Scientist: The target is a PF13031 family protein from Bacteriovoracales: MTFRQITNVQKDINDNIIGVCNSGNYWSPRRATEVISDIKSGNYDYFVNVNGKKVDVLVKSNGGSEYLTTAPDNYSSNNLDNLPPC

The starting nanobody, numbered sequentially along its chain, is: QVQLVESGGGLVQAGGSLKVSCAASGRISGLGIMAWFRQAPGKEREFVSGIDYDGSTKYADSVKGRFTISRDNTKNTVSLQMDSLKPEDTAVYYCAANRVIYDDFSGPNIYDYWGQGTQVTVSS

Predicted structure:
């Protein structure tokens, strides 16, 4: 299965997401840089569950810096920042 | 692992309208940007219009006000409504996509996935 649900995030002292997790899954925990690589290669898809709806995790690039974000939906513009800590 | 297939091209008189569509299939989750490029004979491929996953759009100056890009997330399609067509719009129109969202998504080198193209011909 190539779809992976993120349920929790790890942030550094500046609140940047540096890792993701879903306890009990073999791939968890995973560094944010590795998740970015997985998405860019198309090898794995990541999503978050918001009120029963799958919301895709995406990669955004700004000036050569890459970071994880979520697709906006009718309820929230960024669902990764709202996840509890790993 | 993404396949892009264009449709809706054809022959139209100047001043007319045409809609081209691009259907994405395969591993389409995580596609962050989609765009239309075009290439006329003897010219370089040029950006026409693009749309990111959150609905932000960009247009080449030559088509602004005449062309409208849209996404249909239920059909996994991106469409380009082309109004007030000119003979200069004659080209093969290519759909392109990438998994990374860029603020400036007008460059062809950032797109990893390309369709085979659909011919649009505008007669005078």
């Amino acid at each position: 299965m190539t779809f992976r649900q993120i349920t929790n995030v790890q942030k550094d002292i500046n609140d940047n997401i540096i890792g993701v997790c879903n306890s009990g899954n073999y791939w968890s925990p995973r560094r944010a840089t590795e998740v970015i690589s997985d998405i860019k290669s198309g090898n794995y898809d990541y999503f978050v569950n918001v009120n029963g709806k799958k919301v895709d995790v995406l990669v955004k690039s700004n000036g050569g810096s890459e970071y994880l974000t979520t697709a906006p939906d009718n309820y929230s513009s960024n669902n990764l920042d709202n996840l509890p800590p790993c | 692992q993404v396949q892009l297939v264009e449709s809706g091209g054809g022959l139209v008189q100047a001043g007319g309208s045409l809609k081209v569509s691009c259907a994405a299939s395969g591993r389409i989750s995580g596609l962050g940007i989609m765009a239309w490029f075009r290439q006329a004979p003897g010219k370089e491929r040029e950006f026409v219009s693009g749309i990111d996953y959150d609905g932000s759009t960009k247009y080449a100056d030559s088509v602004k006000g005449r062309f409208t890009i849209s996404r249909d997330n239920t059909k996994n399609t991106v469409s380009l409504q082309m109004d007030s067509l000119k003979p200069e719009d004659t080209a093969v129109y290519y759909c392109a996509a990438n998994r990374v969202i860029y603020d400036d998504f007008s460059g062809p080198n950032i797109y990893d996935y390309w369709g085979q193209g659909t011919q649009v011909t505008v007669s005078s």

Colleague: All structures and binding outcomes here are computed predictions, not measurements.

Scientist: The binder's Tyr53, in CDR2, hydrogen-bonds to target Asp56 and rests on Leu58 and Ala71. Evaluate Tyr53→Leu: better binder, worse, or equivalent?

Colleague: Worse, by prediction. Leucine touches target Leu58 and Pro72 but cannot make that hydrogen bond, which probably matters.

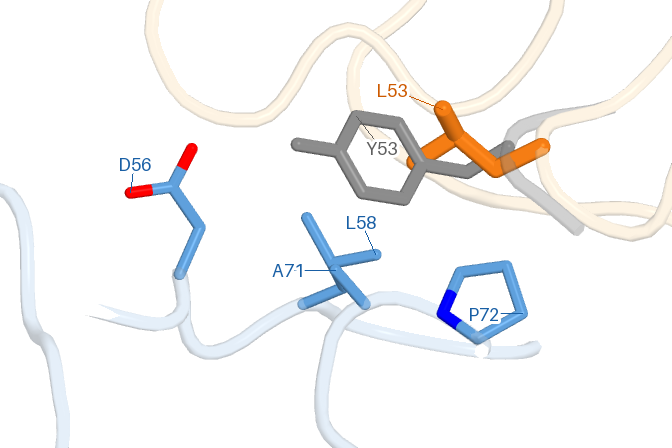
Tyr53→Leu, with the old side chain gray, the new one orange, and target Asp56, Leu58, Ala71 and Pro72 blue. Dashes in these pictures mark polar contacts in a single prediction; a bond that most other predictions lack is treated as absent in the text.

Scientist: Ser29, in CDR1, lies against target Asp45. How does Ser29→Asn alter recognition?

Colleague: Predicted recognition is about unchanged. Asparagine also reaches target Phe3, to no evident benefit, so serine stays.

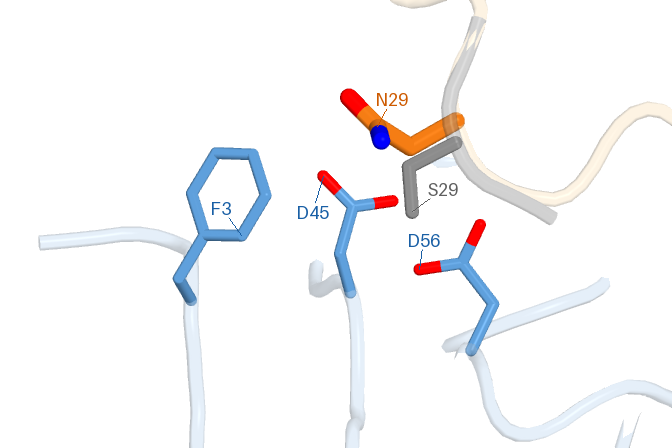
Ser29→Asn beside target Phe3, Asp45 and Asp56.

Scientist: Arg99, in CDR3, leans on target Lys40 and Gly42. How does Arg99→Leu fare against the running best?

Colleague: It is predicted to fare worse. Leucine only grazes that patch, and binder Arg27 loses hydrogen bonds to target Thr2 and Gly42, suggesting a looser fit in this setting.

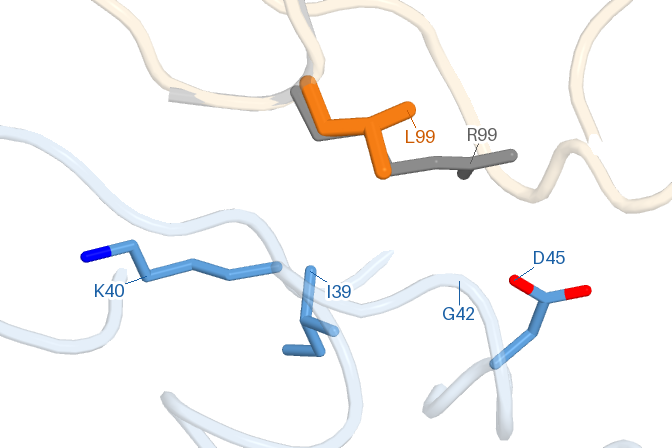
Arg99→Leu near target Ile39, Lys40 and Gly42.

Scientist: Val100, in CDR3, nestles against target Lys40, Val59 and Ser61. Is binding gained or reduced with Val100→Tyr?

Colleague: Predicted binding is greatly reduced, and no reliable placement emerges. The ring may be too large for the space valine fills.

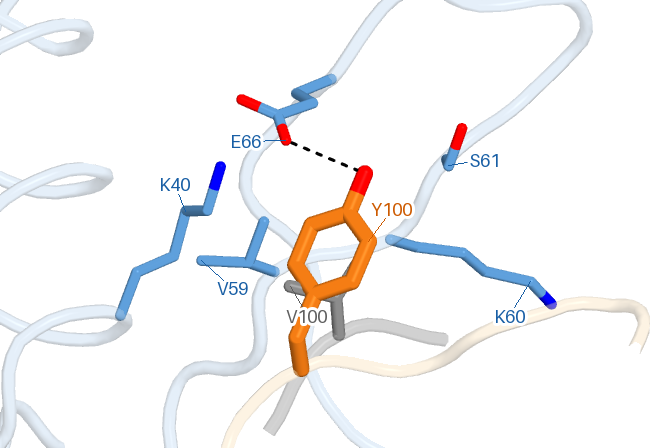
Val100→Tyr among target Lys40, Val59, Lys60 and Ser61.

Scientist: Gly30, in CDR1, just brushes target Asp56 and Leu58. True or false: Gly30→Glu binds less tightly than the running best.

Colleague: True, far less tightly in the prediction. Glutamate sits near target Asp45 and Asp56, which likely repel it. Binder Arg27 also loses two hydrogen bonds and switches its salt bridge from Asp45 to Asp56.

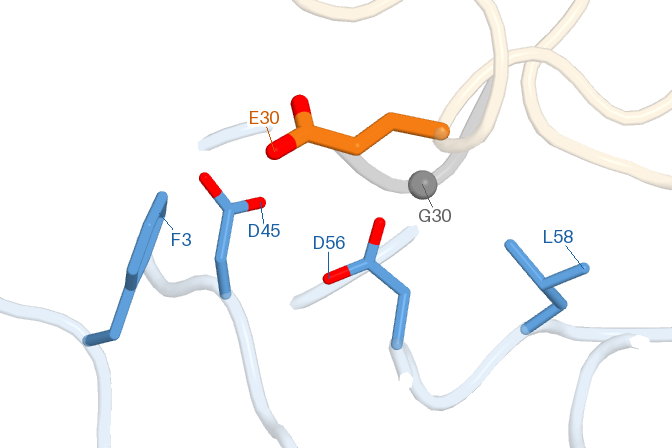
Gly30→Glu near target Asp45, Asp56 and Leu58.

Scientist: Leu31, in CDR1, has no steady contact. Ile101, in CDR3, touches target Leu58 and Lys60 and makes backbone-to-backbone hydrogen bonds with Val59 and Ser61. Is Leu31→Lys + Ile101→Phe better, worse, or equivalent?

Colleague: Equivalent as modelled, so it is not kept. Lysine forms salt bridges with target Asp45 and Asp56, and phenylalanine adds Pro72. Contacts lost by binder Arg27, Ser29 and Tyr53 may offset the gains.

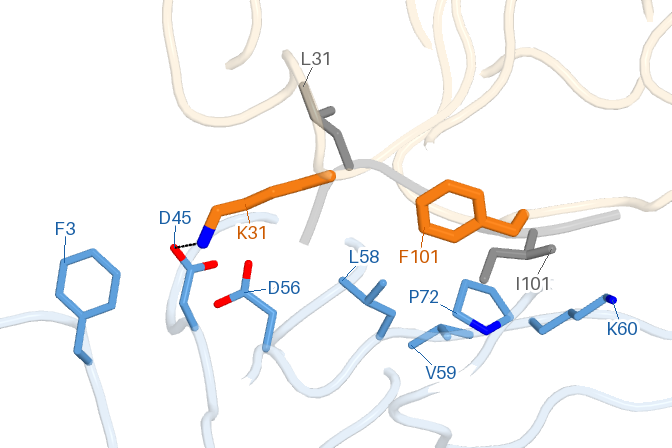
Leu31→Lys + Ile101→Phe with target Asp45, Asp56, Leu58 and Pro72.

Scientist: Arg27, in CDR1, pairs with target Asp45 and hydrogen-bonds to Thr2 and the backbone of Gly42 and Asn43. How does Arg27→Lys + Ile101→Leu alter recognition?

Colleague: Predicted recognition worsens. Leucine preserves isoleucine's contacts, while lysine merely skims target Gly42. Losing arginine's several hydrogen-bond donors is the likelier cause, though neither replacement is isolated.

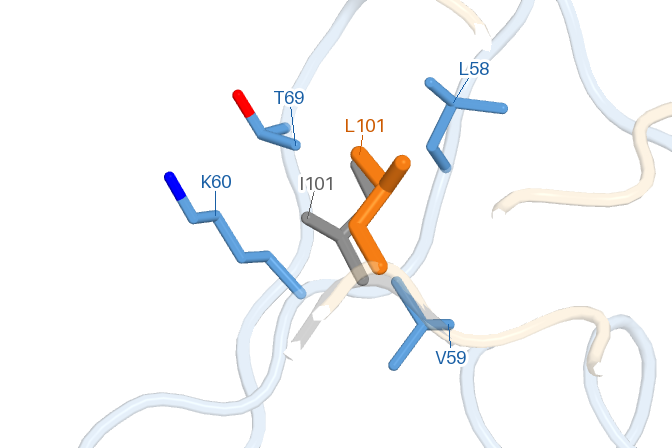
Ile101→Leu beside target Leu58, Val59 and Lys60.

Scientist: Asp103, in CDR3, forms a salt bridge with target Lys60. How does Asp103→Ala fare?

Colleague: It fares worse in the prediction. Alanine makes no lasting contact, and binder Arg27 loses its bonds to target Gly42 and Asp45. The charge pair with Lys60 appears useful.

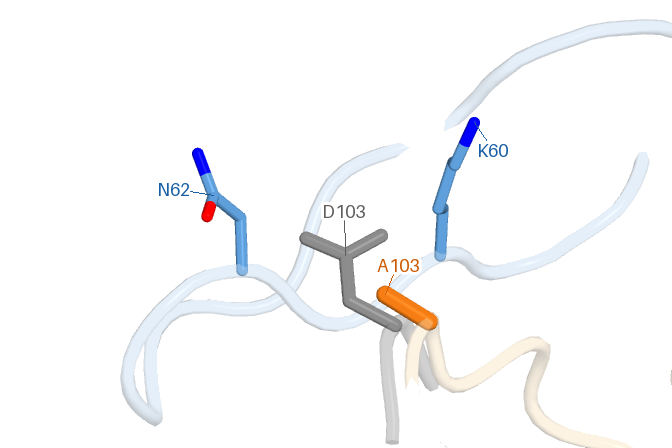
Asp103→Ala near target Lys60 and Asn62.

Scientist: Asn98, in CDR3, has no stable target contact. Is binding gained or reduced with Asn98→Val?

Colleague: Gained, by prediction, making this the running best. Valine has no stable contact either, though binder Asp54 gains a salt bridge to target Lys60. The effect may be indirect, through loop shape.

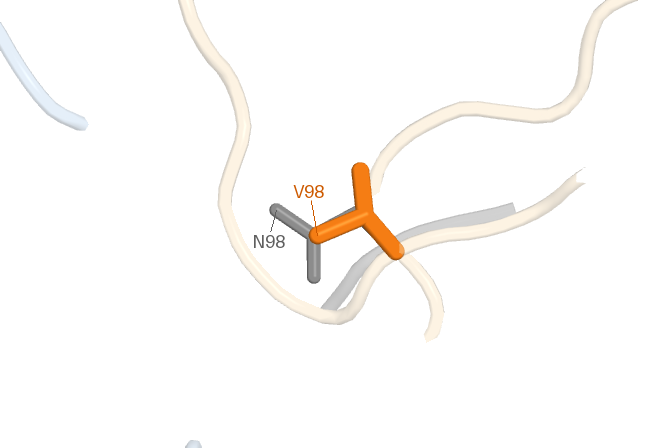
Asn98→Val, with no target residue close enough to draw.

Scientist: Leu31 now grazes target Leu58, and Arg99 still meets target Lys40 and Gly42. True or false: Leu31→Lys + Arg99→Phe binds less tightly than the running best.

Colleague: False; it is predicted to bind more tightly, and both replacements carry forward. Lysine pairs with target Asp45, and phenylalanine covers Ile39, Lys40 and Gly42. The binder shifts, its Arg27 reaching target Asp56 and its Tyr113 bonding to the target's Lys40 backbone. Positive charge plausibly suits the acidic patch, but the credit cannot be divided.

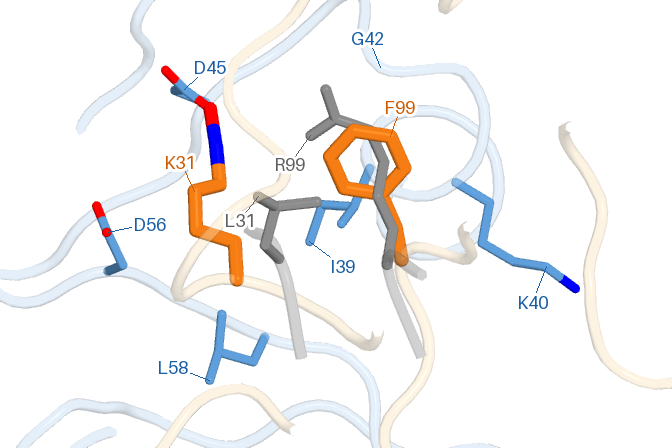
Leu31→Lys + Arg99→Phe with target Ile39, Lys40, Asp45 and Asp56.

Scientist: Ile28, in CDR1, has no steady contact, while Ile101 lies along target Leu58 to Ser61. Evaluate Ile28→Leu + Ile101→Phe: better, worse, or equivalent?

Colleague: A worse binder, as computed. Leu28 stays off the target and phenylalanine adds Pro72, but binder Arg27 loses target Asp56 as binder Lys31 pairs with it. This reshuffling gives no clear explanation.

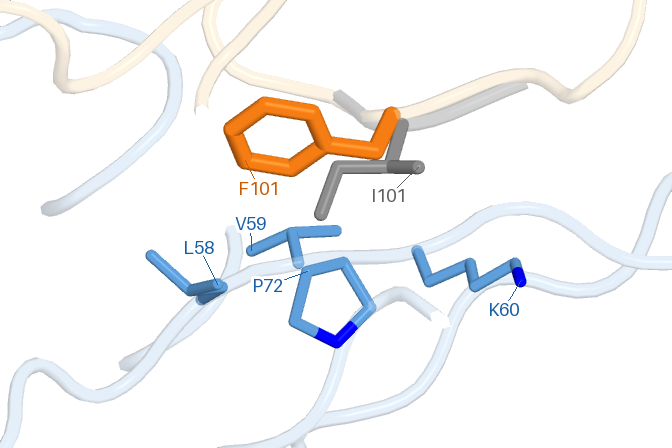
Ile101→Phe beside target Leu58, Lys60 and Pro72.

Scientist: Phe99 covers target Ile39, Lys40 and Gly42, and Tyr113, in CDR3, hydrogen-bonds to the target backbone at Lys40 and Ser41. How does Phe99→Met + Tyr113→Asn alter recognition?

Colleague: Modelled recognition worsens. Methionine retains only target Lys40, and asparagine, probably too short, loses both hydrogen bonds. Either change could contribute.

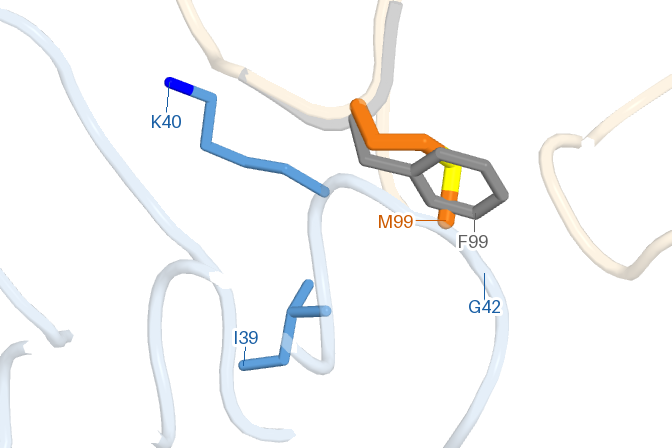
Phe99→Met near target Ile39, Lys40 and Gly42.

Scientist: Lys31 pairs with target Asp45, and Val100 sits against target Lys40 and Val59 to Ser61. How does Lys31→Ile + Val100→Gln fare?

Colleague: Far worse in the prediction, with no dependable binding arrangement. Removing a charge while putting a longer, polar group in valine's niche may disrupt both sites.

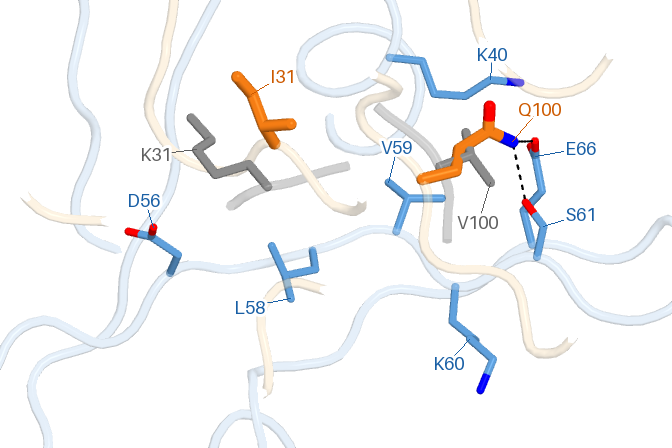
Lys31→Ile + Val100→Gln with target Lys40, Asp56, Val59 and Ser61.

Scientist: Asp54, in CDR2, no longer holds a steady contact. Is binding gained or reduced with Asp54→Val?

Colleague: Reduced, as modelled. Valine only brushes target Pro72, and the contacts do not explain the loss.

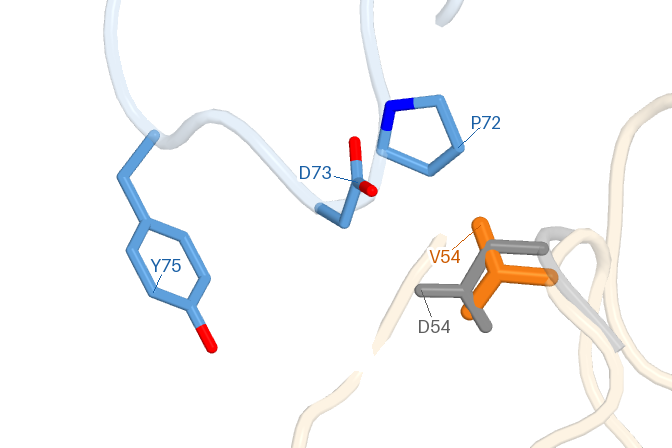
Asp54→Val near target Pro72, Asp73 and Tyr75.

Scientist: In CDR3, Tyr102 rests on target Ser61, and Ile101 on target Leu58 and Lys60. True or false: Ile101→Leu + Tyr102→Glu binds less tightly than the running best.

Colleague: True, by prediction. Leucine keeps isoleucine's contacts and glutamate hydrogen-bonds to target Ser61, but binder Arg27 loses its bridge to Asp56. That loss, or added negative charge near target Glu66, might be responsible.

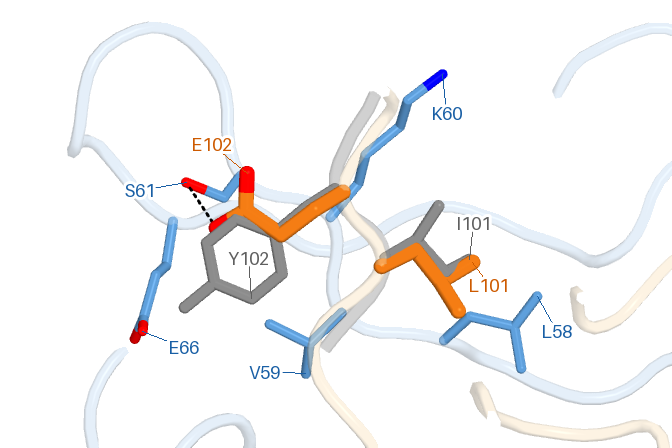
Ile101→Leu + Tyr102→Glu beside target Leu58, Lys60, Ser61 and Glu66.

Scientist: Phe99 still covers target Ile39, Lys40 and Gly42, and Tyr102 touches target Ser61. Evaluate Phe99→Leu + Tyr102→His: better, worse, or equivalent?

Colleague: A better predicted binder, and the new running best. Leucine touches only target Lys40 and histidine keeps Ser61, so contacts do not explain the gain. Since leucine does worse than arginine in the starting design, its surroundings or the histidine may matter.

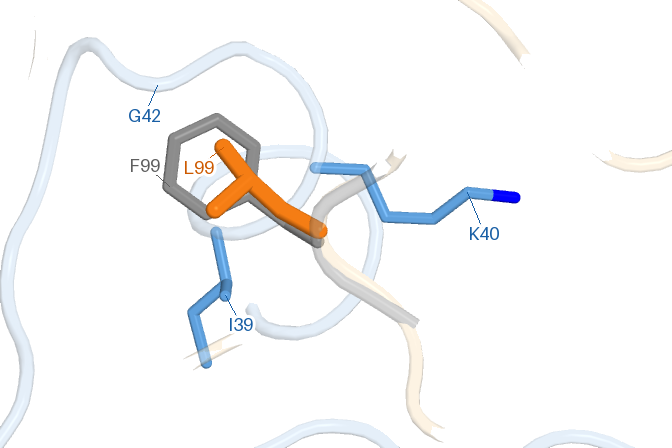
Phe99→Leu near target Ile39, Lys40 and Gly42.

Scientist: Ile28 remains off the target, and Ile101 still lines its Leu58 to Ser61 strand. How does Ile28→Leu + Ile101→Phe alter recognition in this background?

Colleague: Predicted recognition worsens sharply. Phenylalanine again adds target Pro72, while Gln1, in the binder's framework, loses a backbone hydrogen bond to target Asn43. Leu28 makes no steady contact but might reshape CDR1.

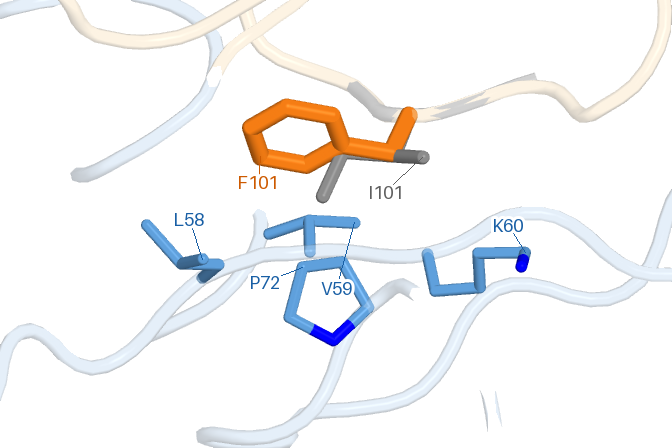
Ile101→Phe with target Leu58, Val59, Lys60 and Pro72.

Scientist: Leu99 touches target Lys40, and Ile28 has no steady partner. How does Ile28→Leu + Leu99→Phe fare?

Colleague: Far worse, as computed. Phenylalanine regains target Ile39 and Gly42, but binder Gln1 again loses its bond. Every variant containing Leu28 does worse, suggesting a structural role for isoleucine, though that replacement never appears alone.

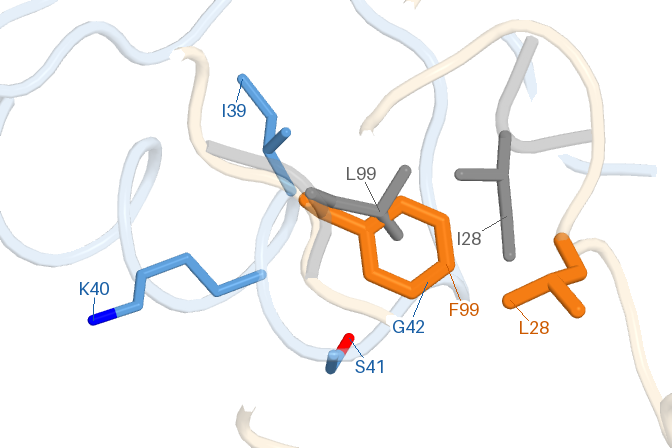
Ile28→Leu + Leu99→Phe with target Ile39, Lys40, Ser41 and Gly42.

Scientist: Gly30 skims target Leu58, and Ile101 lies on target Leu58 and Lys60. Is binding gained or reduced with Gly30→Ile + Ile101→Phe?

Colleague: Neither; predicted binding is about unchanged, and the running best stays. Ile30 finds no lasting contact, phenylalanine adds target Pro72, and binder Lys31 loses its bridge to Asp45. Gains and losses may cancel.

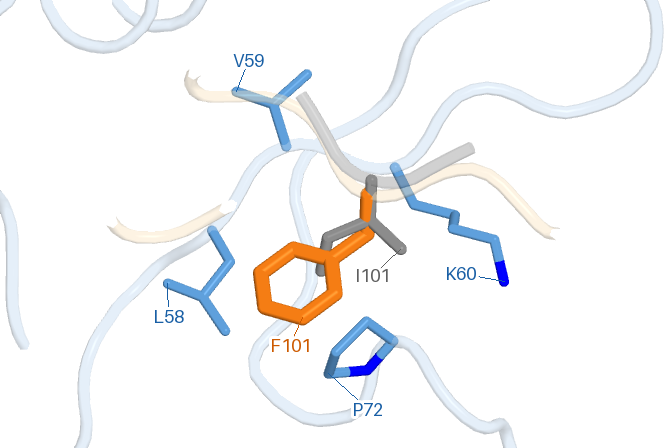
Ile101→Phe near target Leu58, Lys60 and Pro72.

Scientist: Which design is best overall?

Colleague: The one carrying Leu31→Lys + Asn98→Val + Arg99→Leu + Tyr102→His. It is predicted to bind far better than the start, with a confidently modelled interface. Its sequence is: QVQLVESGGGLVQAGGSLKVSCAASGRISGKGIMAWFRQAPGKEREFVSGIDYDGSTKYADSVKGRFTISRDNTKNTVSLQMDSLKPEDTAVYYCAAVLVIHDDFSGPNIYDYWGQGTQVTVSS

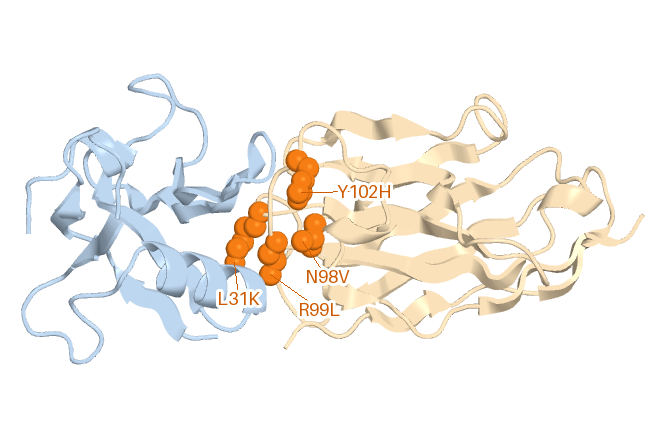
The final complex, with the target pale blue, the binder pale orange, and side chains that differ from the start as orange spheres.

Scientist: What does this target want from a binder?

Colleague: The predictions favor a CDR3 that pairs its backbone with target Val59 and Ser61 through Ile101, with compact Val100 alongside and Asp103 kept acidic. They favor positive side chains, Arg27 and Lys31, facing target Asp45 and Asp56, and Tyr113 reaching the target backbone at Lys40 and Ser41. In the binder, Val98 seems to help indirectly, while Leu99 and His102 are supported only as a pair.

They disfavor negative charge at binder position 30, the hydrophobic replacements Tyr53→Leu and Asp54→Val, and a bulky side chain at 100. A longer polar residue at 100 and leucine at 28 are also suspect. Extra contact alone is not enough: no variant with Phe101 improves predicted binding, although each reaches target Pro72.